# Editing a nanobody against a cyanobacterial thioredoxin-like protein

The target is a thioredoxin-like fold domain-containing protein from Cyanophyceae, possibly a single domain of it: MDTLNIEIIGLNTESRRLLENNVCTAVAKLGVPAKVNCNSDLGEINRRRLRCTPALIVNGQIICQGKILASKQIQSLLLESIG

The binder is a nanobody that starts as: QVQLQESGGGLVQAGGSLRLSCAASGGTSNINLMAWFRQAPGKAREFAAGILIRSGGTDYEDSVKGRFTISRDNAKNTMYLQMNSLKPEDTAVYYCAAMEGTRYGNYYELSPLGYWGKGTQVTVSS

Modelled complex:
Amino acid sequence: MDTLNIEIIGLNTESRRLLENNVCTAVAKLGVPAKVNCNSDLGEINRRRLRCTPALIVNGQIICQGKILASKQIQSLLLESIG
Amino acid sequence: QVQLQESGGGLVQAGGSLRLSCAASGGTSNINLMAWFRQAPGKAREFAAGILIRSGGTDYEDSVKGRFTISRDNAKNTMYLQMNSLKPEDTAVYYCAAMEGTRYGNYYELSPLGYWGKGTQVTVSS
């Protein structure tokens, strides 16, 4: 019973959209339900003390910042979050 | 009720090519991603290639990258897999699959892959 809560924080750039695509593909490969929120609010960057965007947050935990993980890498990290 | 039907499988010699088709019908408006999975005898079903419906972005398993090309014809609501330079290890049943995603602006809900075709056999002889 592990719906993933995924947040992608950053301005709506090509880099953020690519990360978003890779997240969707990773979720499909993993086979679990997920809720995804893509947020461009600069206030969130400050509130979360993010140093780089786009940032990927899974179940409240910052997974990466300032880089675009491949779907295979994201799949592995999401799998670690289940459990 | 999304329904997926594969076609285009068959027997081919190593080095040859095949093109698989997956026709989607029914209530397809919430499909976020379509993919090809394959299952060789005695092995687990594995992801081969996928395409995101909204962006057109594609992804491939390493073993098929550069040889397989996934594409979609929006007008026909049909996904294709062009398979070139086929090898005996590509022998498998190929399944079309679809994942629903309901979008609310920048927020969306992704379901597990819930729609699967019956599969089409691809056999590559050496």

The site covers a target helix from E20 to K29, a loop from G31 to P33 and a strand from A34 to C38, plus S71 and K72 on another helix. The nanobody's CDR3 runs along the strand, pairing backbone to backbone, while CDR1, CDR2 and the framework meet the helices. Residues are numbered sequentially along each chain, not by an antibody scheme.

All structures and outcomes here come from computation, and none has been measured. Each step edits the best design so far, called the baseline, and is compared with it.

## CDR3 along the target's strand

What happens when L52Y in CDR2 is paired with Y108R in CDR3? The modelled interface deteriorates sharply, and the variant has no reliable pose. In the baseline, L52 rests on the target's N21, while Y108 lies against the target's C24, V36 and C38 and shares a backbone hydrogen bond with V36. A charged, flexible arginine may be a poor cover for that nonpolar patch, or tyrosine may be too large at 52. This step cannot tell the two apart.

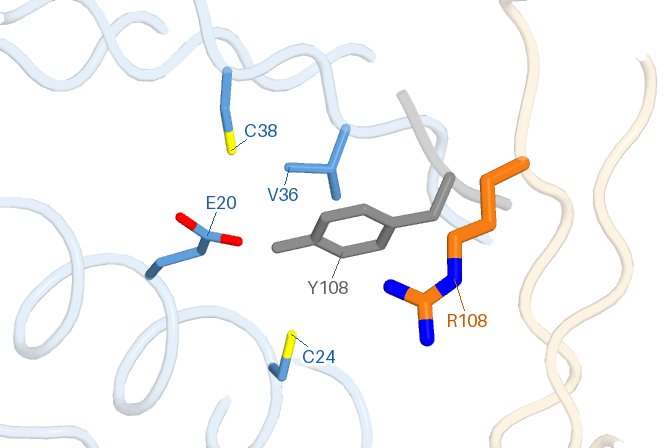
Y108R laid onto the earlier design's pose, with the old side chain in gray, the new one in orange and the target's E20, C24, V36 and C38 in blue. Only one of the repeated predictions is pictured each time, with dashes for its possible hydrogen bonds; some don't hold up in repeat predictions, and the text doesn't count them.

How does L110F, further along CDR3, fare? It is strongly disfavored by the calculation. L110 nestles against C24 and V27 on the target's helix while its backbone bonds to A34 on the strand. Phenylalanine is also hydrophobic, but with it the nanobody finds no dependable placement, suggesting that a rigid ring does not fit between helix and strand.

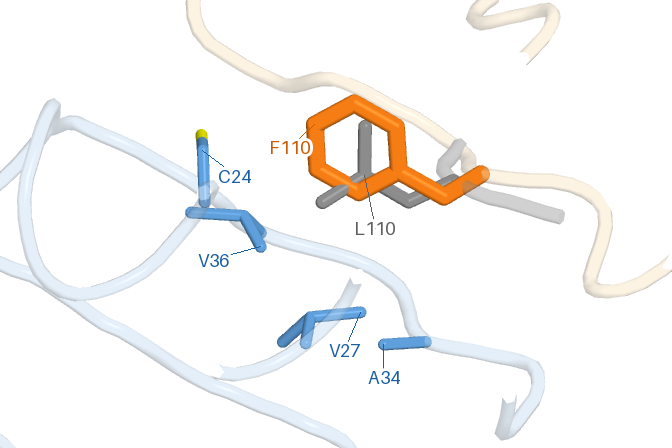
L110F with the target's C24, V27, A34 and V36.

What about N106L, also in CDR3? Predicted affinity falls. N106 makes a backbone hydrogen bond with the target's C38, and leucine keeps it while adding some packing on the same residue. The contacts therefore don't explain the loss, though this end of the strand pairing may prefer a polar side chain.

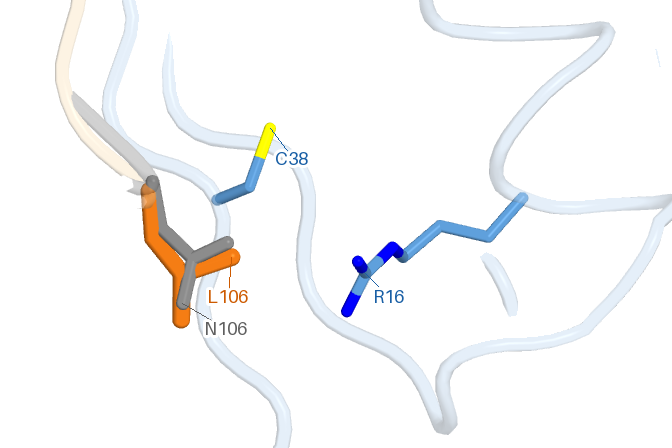
N106L with the target's R16 and C38.

What do R54S in CDR2 and Y107E in CDR3 do together? The pair underperforms badly in silico. R54 only grazes the target's E20, and serine makes no lasting contact. At 107, glutamate still lies against the target's K35 and N37, as tyrosine does, and adds a salt bridge to K35. An exposed salt bridge may be poor compensation for a broad aromatic face, but losing the arginine could also be responsible.

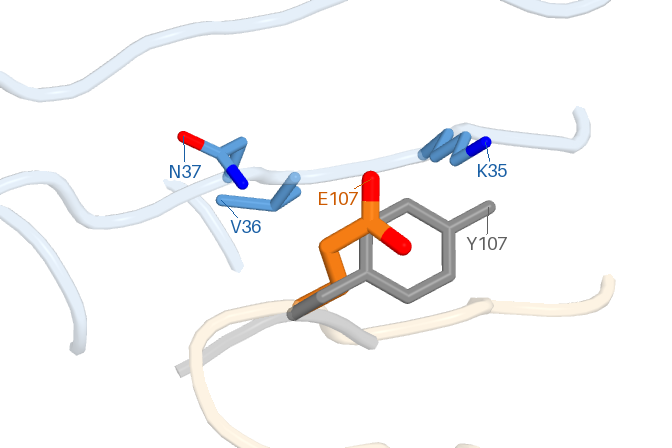
Y107E with the target's K35, V36 and N37.

And L110W? It is expected to hurt a great deal. Where leucine fits against the target's C24 and V27 and bonds to A34, tryptophan leaves the complex without a credible pose. Both aromatic replacements have the same effect, which points to limited room here.

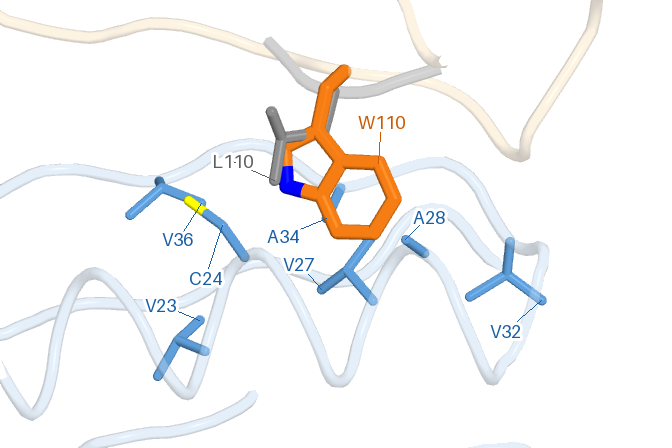
L110W laid onto the earlier design's pose, with target residues including C24, V27, A34 and V36.

## The helix face and the surrounding loops

Does L33I in CDR1 make a difference? Predicted affinity drops steeply. L33 sits on T25 and A28 of the target's helix, and with isoleucine the model cannot settle on a binding pose. The two side chains are the same size, but isoleucine branches closer to the backbone, so shape is the likely issue.

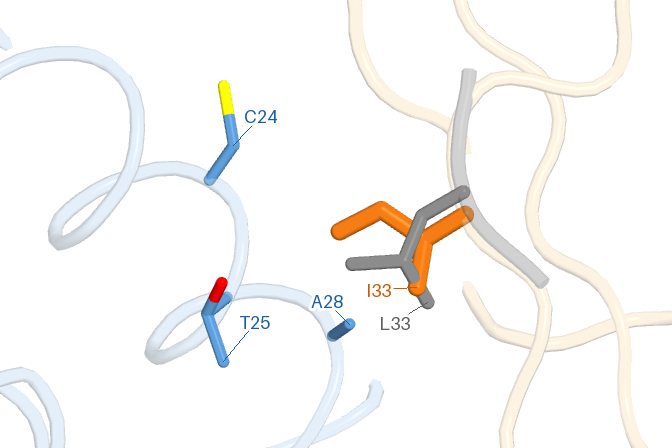
L33I with the target's C24, T25 and A28.

What comes of M99Q, near the start of CDR3? On this baseline, the calculation disfavors it. Methionine packs against the target's A28, and glutamine does the same without gaining a hydrogen bond. Burying a polar amide with no partner could account for the cost.

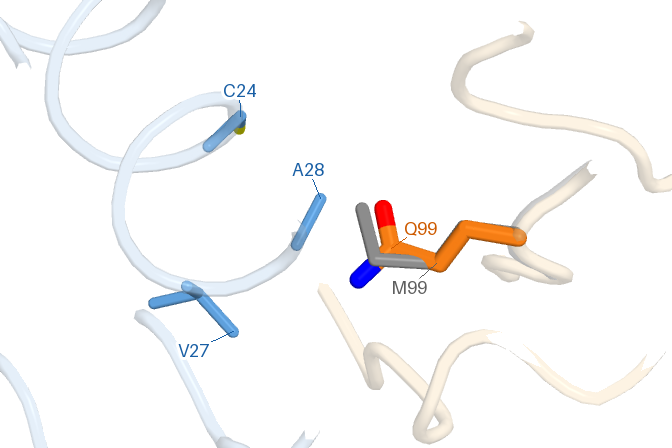
M99Q with the target's C24, V27 and A28.

How does the design respond to G57S in CDR2 with G101M in CDR3? The modelled interface improves, and both edits enter the baseline. Neither position holds a steady contact with the target before or after, so direct contacts offer no explanation. Replacing glycines may restrict the loops to more suitable shapes, but the gain cannot be assigned to either edit.

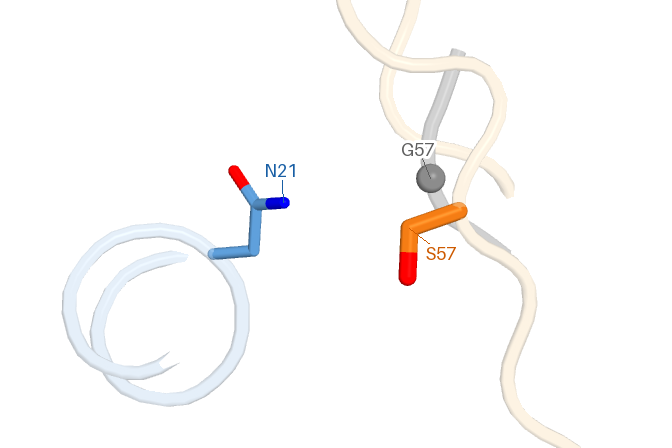
G57S with the target's N21.

What does N106Y do to this new baseline? It underperforms in silico. Asparagine lies against the target's C38 and bonds to its backbone, whereas tyrosine loses that bond and only brushes V36, N37 and C38. The binder's M99 gains packing on the target's C24, but Y108 loses a hydrogen bond it now makes to the target's E20. The bulky ring seems to disturb the way CDR3 sits on the strand.

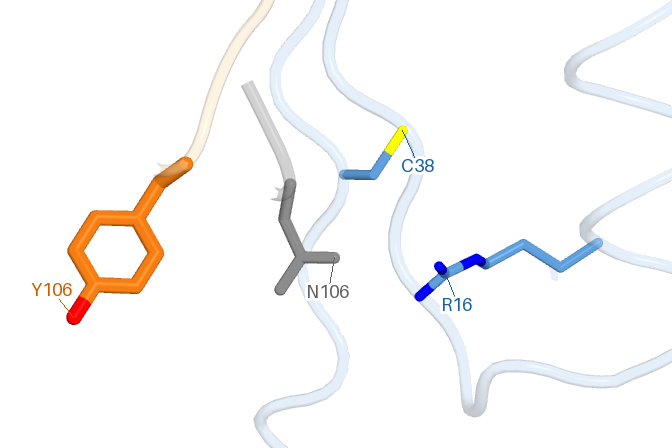
N106Y with the target's R16 and C38.

What happens when M99Q is tried with S57 and M101 in place? Predicted affinity rises, and the edit is carried forward. Glutamine keeps methionine's contact with the target's A28 and this time hydrogen bonds to the backbone of C24. The binder's L113 also gains packing and a backbone bond with the target's G31. The two attempts differ only in the residues at 57 and 101, so the altered loops plausibly let the amide reach a partner. An edit's value can depend on what surrounds it.

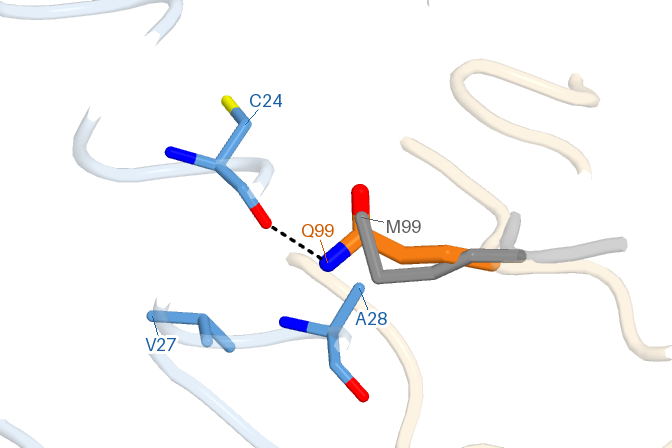
M99Q in the design carrying S57 and M101, with the target's C24, V27 and A28.

## CDR3 from the target's loop to its strand

How does N32R in CDR1 fare alongside P112K in CDR3? The modelled interface deteriorates severely, leaving no trustworthy pose. In the baseline, N32 makes only glancing contact with the target's C24, and P112 stacks against the target's P33. Lysine gives up proline's rigidity and compact nonpolar surface, which may matter against this uncharged loop. The long arginine at 32 could equally be at fault.

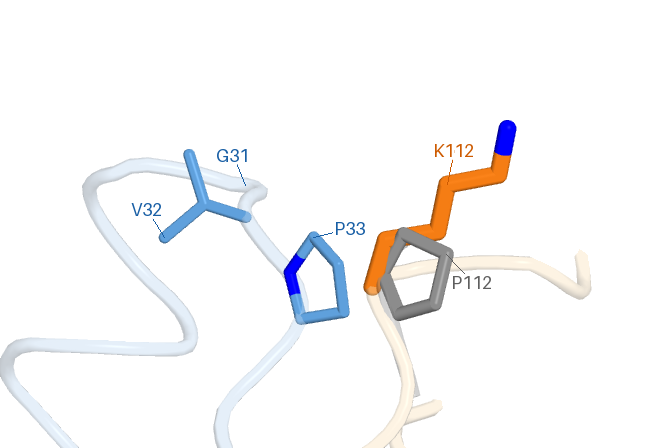
P112K with the target's G31, V32 and P33.

What is the effect of N106D? Predicted affinity is essentially unchanged, and the baseline keeps asparagine. Aspartate preserves the backbone bond to the target's C38, and the binder's P112 picks up contact with the target's V32. Taken with leucine and tyrosine, this suggests that 106 suits a small polar side chain, whether charged or neutral.

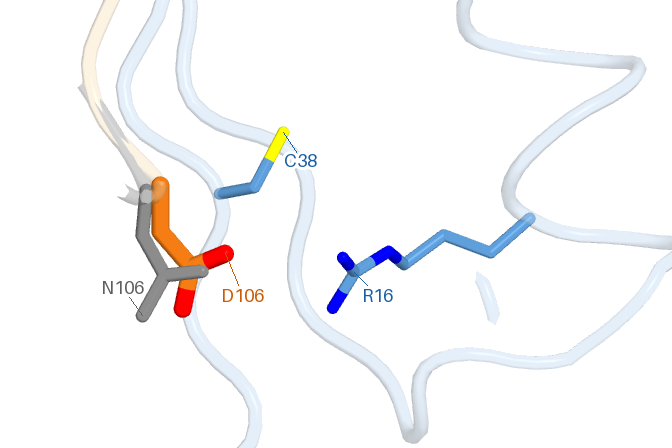
N106D with the target's R16 and C38.

Does S111G in CDR3 change anything? The calculation rates it about level with the baseline, so it is not adopted. Serine and glycine both just skim the target's V32 and P33. The serine hydroxyl apparently contributes little.

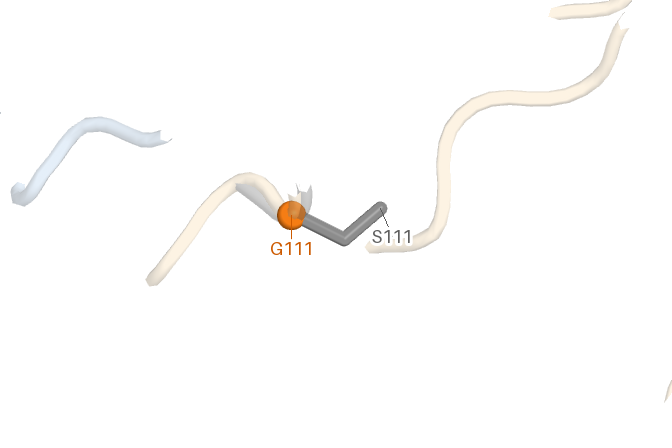
S111G, with no target residue close enough to be drawn.

What about Y108N? It is heavily disfavored by the calculation, and no convincing pose emerges. In the baseline, Y108 covers the target's V36 and C38, bonds to the backbone of V36 and hydrogen bonds to E20. Asparagine can form hydrogen bonds too, but is probably too short and polar to cover the patch and reach the glutamate.

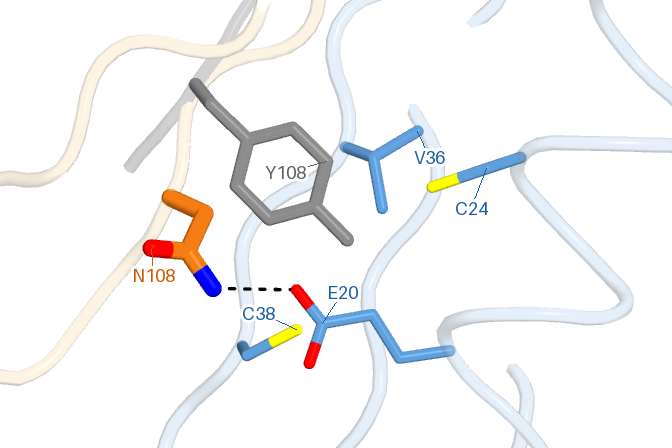
Y108N with the target's E20, C24, V36 and C38.

What do the CDR3 edits M101W and N106I bring? Together they are expected to hurt badly. M101 only skirts the target's C24 and N106 supplies the backbone bond to C38, but the variant cannot be placed on the target with any certainty. A hydrophobic isoleucine would fit the pattern of losses at 106, though the large tryptophan may be just as disruptive.

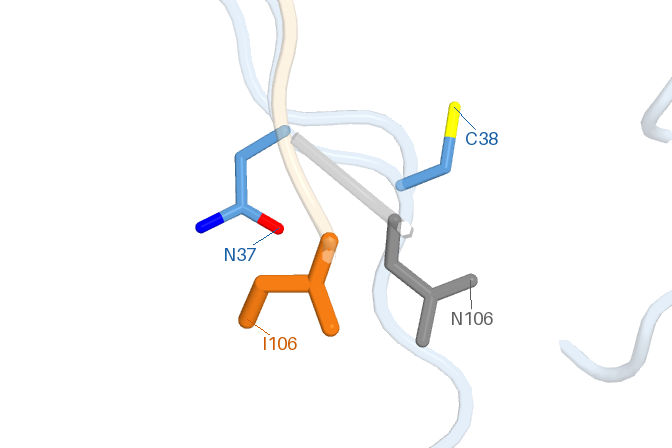
N106I with the target's N37 and C38.

How does Y108H compare with the baseline? It underperforms by a wide margin in silico. Histidine keeps the hydrogen bond to the target's E20 and packs on E20 and C38, but loses both the packing and the backbone bond with V36. Elsewhere in the binder, Q99 lets go of the target's C24 and A28, L113 loses its bond to G31, and K65 comes near the like-charged K72 of the target. Reaching E20 is evidently not enough, and tyrosine's larger, less polar ring probably helps seat the whole loop.

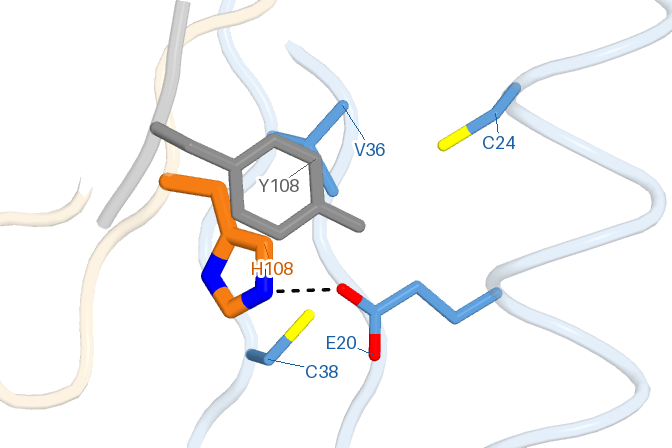
Y108H with the target's E20, C24, V36 and C38.

And what does S111V do? The calculation favors it, and it joins the baseline. Valine makes no steady contact with the target, giving up even serine's light touch on V32 and P33. The changes lie around it: the binder's Q99 and Y108 gain packing on the target's C24, and P112 gains G31, while L113 loses its bond and packing there. The benefit looks indirect, perhaps because the branched side chain adjusts the shape of CDR3.

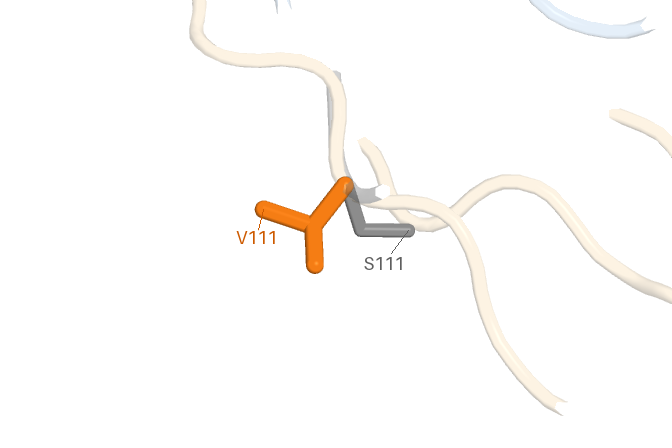
S111V, with no target residue close enough to be drawn.

## The whole interface

The best design carries G57S, M99Q, G101M and S111V. It far outperforms the starting nanobody in silico, and its interface is predicted with confidence. Its sequence is: QVQLQESGGGLVQAGGSLRLSCAASGGTSNINLMAWFRQAPGKAREFAAGILIRSGSTDYEDSVKGRFTISRDNAKNTMYLQMNSLKPEDTAVYYCAAQEMTRYGNYYELVPLGYWGKGTQVTVSS

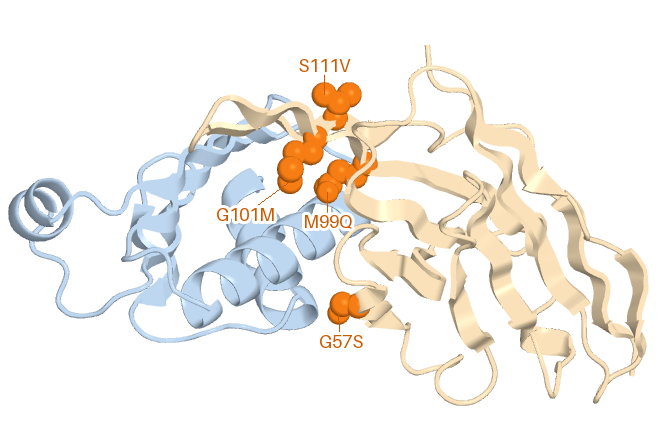
The final complex, with the target in pale blue, the binder in pale orange and the side chains that differ from the start as orange spheres.

The predictions favor a CDR3 that pairs with the target's strand, through backbone bonds from N106 to C38, Y108 to V36 and L110 to A34. Position 108 wants tyrosine, which covers C24, V36 and C38 while reaching E20. Position 110 wants leucine against C24, V27, A34 and V36, and 106 does best with a small polar residue, asparagine or aspartate. Y107 on the target's K35 and N37, and P112 on its G31 to P33 loop, look worth keeping, although each was only replaced alongside another edit.

On the target's helix, the calculations favor leucine at binder position 33 over T25 and A28, and glutamine at 99 provided it can bond to the backbone of C24. The binder's L52 rests on N21, F37 and F47 pack on K29, and Y115 lies against A28 and G31. Its D59 and D62 form salt bridges with the target's K29 and K72. Apart from 33 and 99, none of these positions is tested alone.

What the predictions disfavor is aromatic bulk at 110, smaller polar residues at 108, leucine or tyrosine at 106, and isoleucine at 33. Most of the favored edits, at 57, 101 and 111, make little or no contact themselves. This target appears to want its main contacts preserved and the loops that present them refined.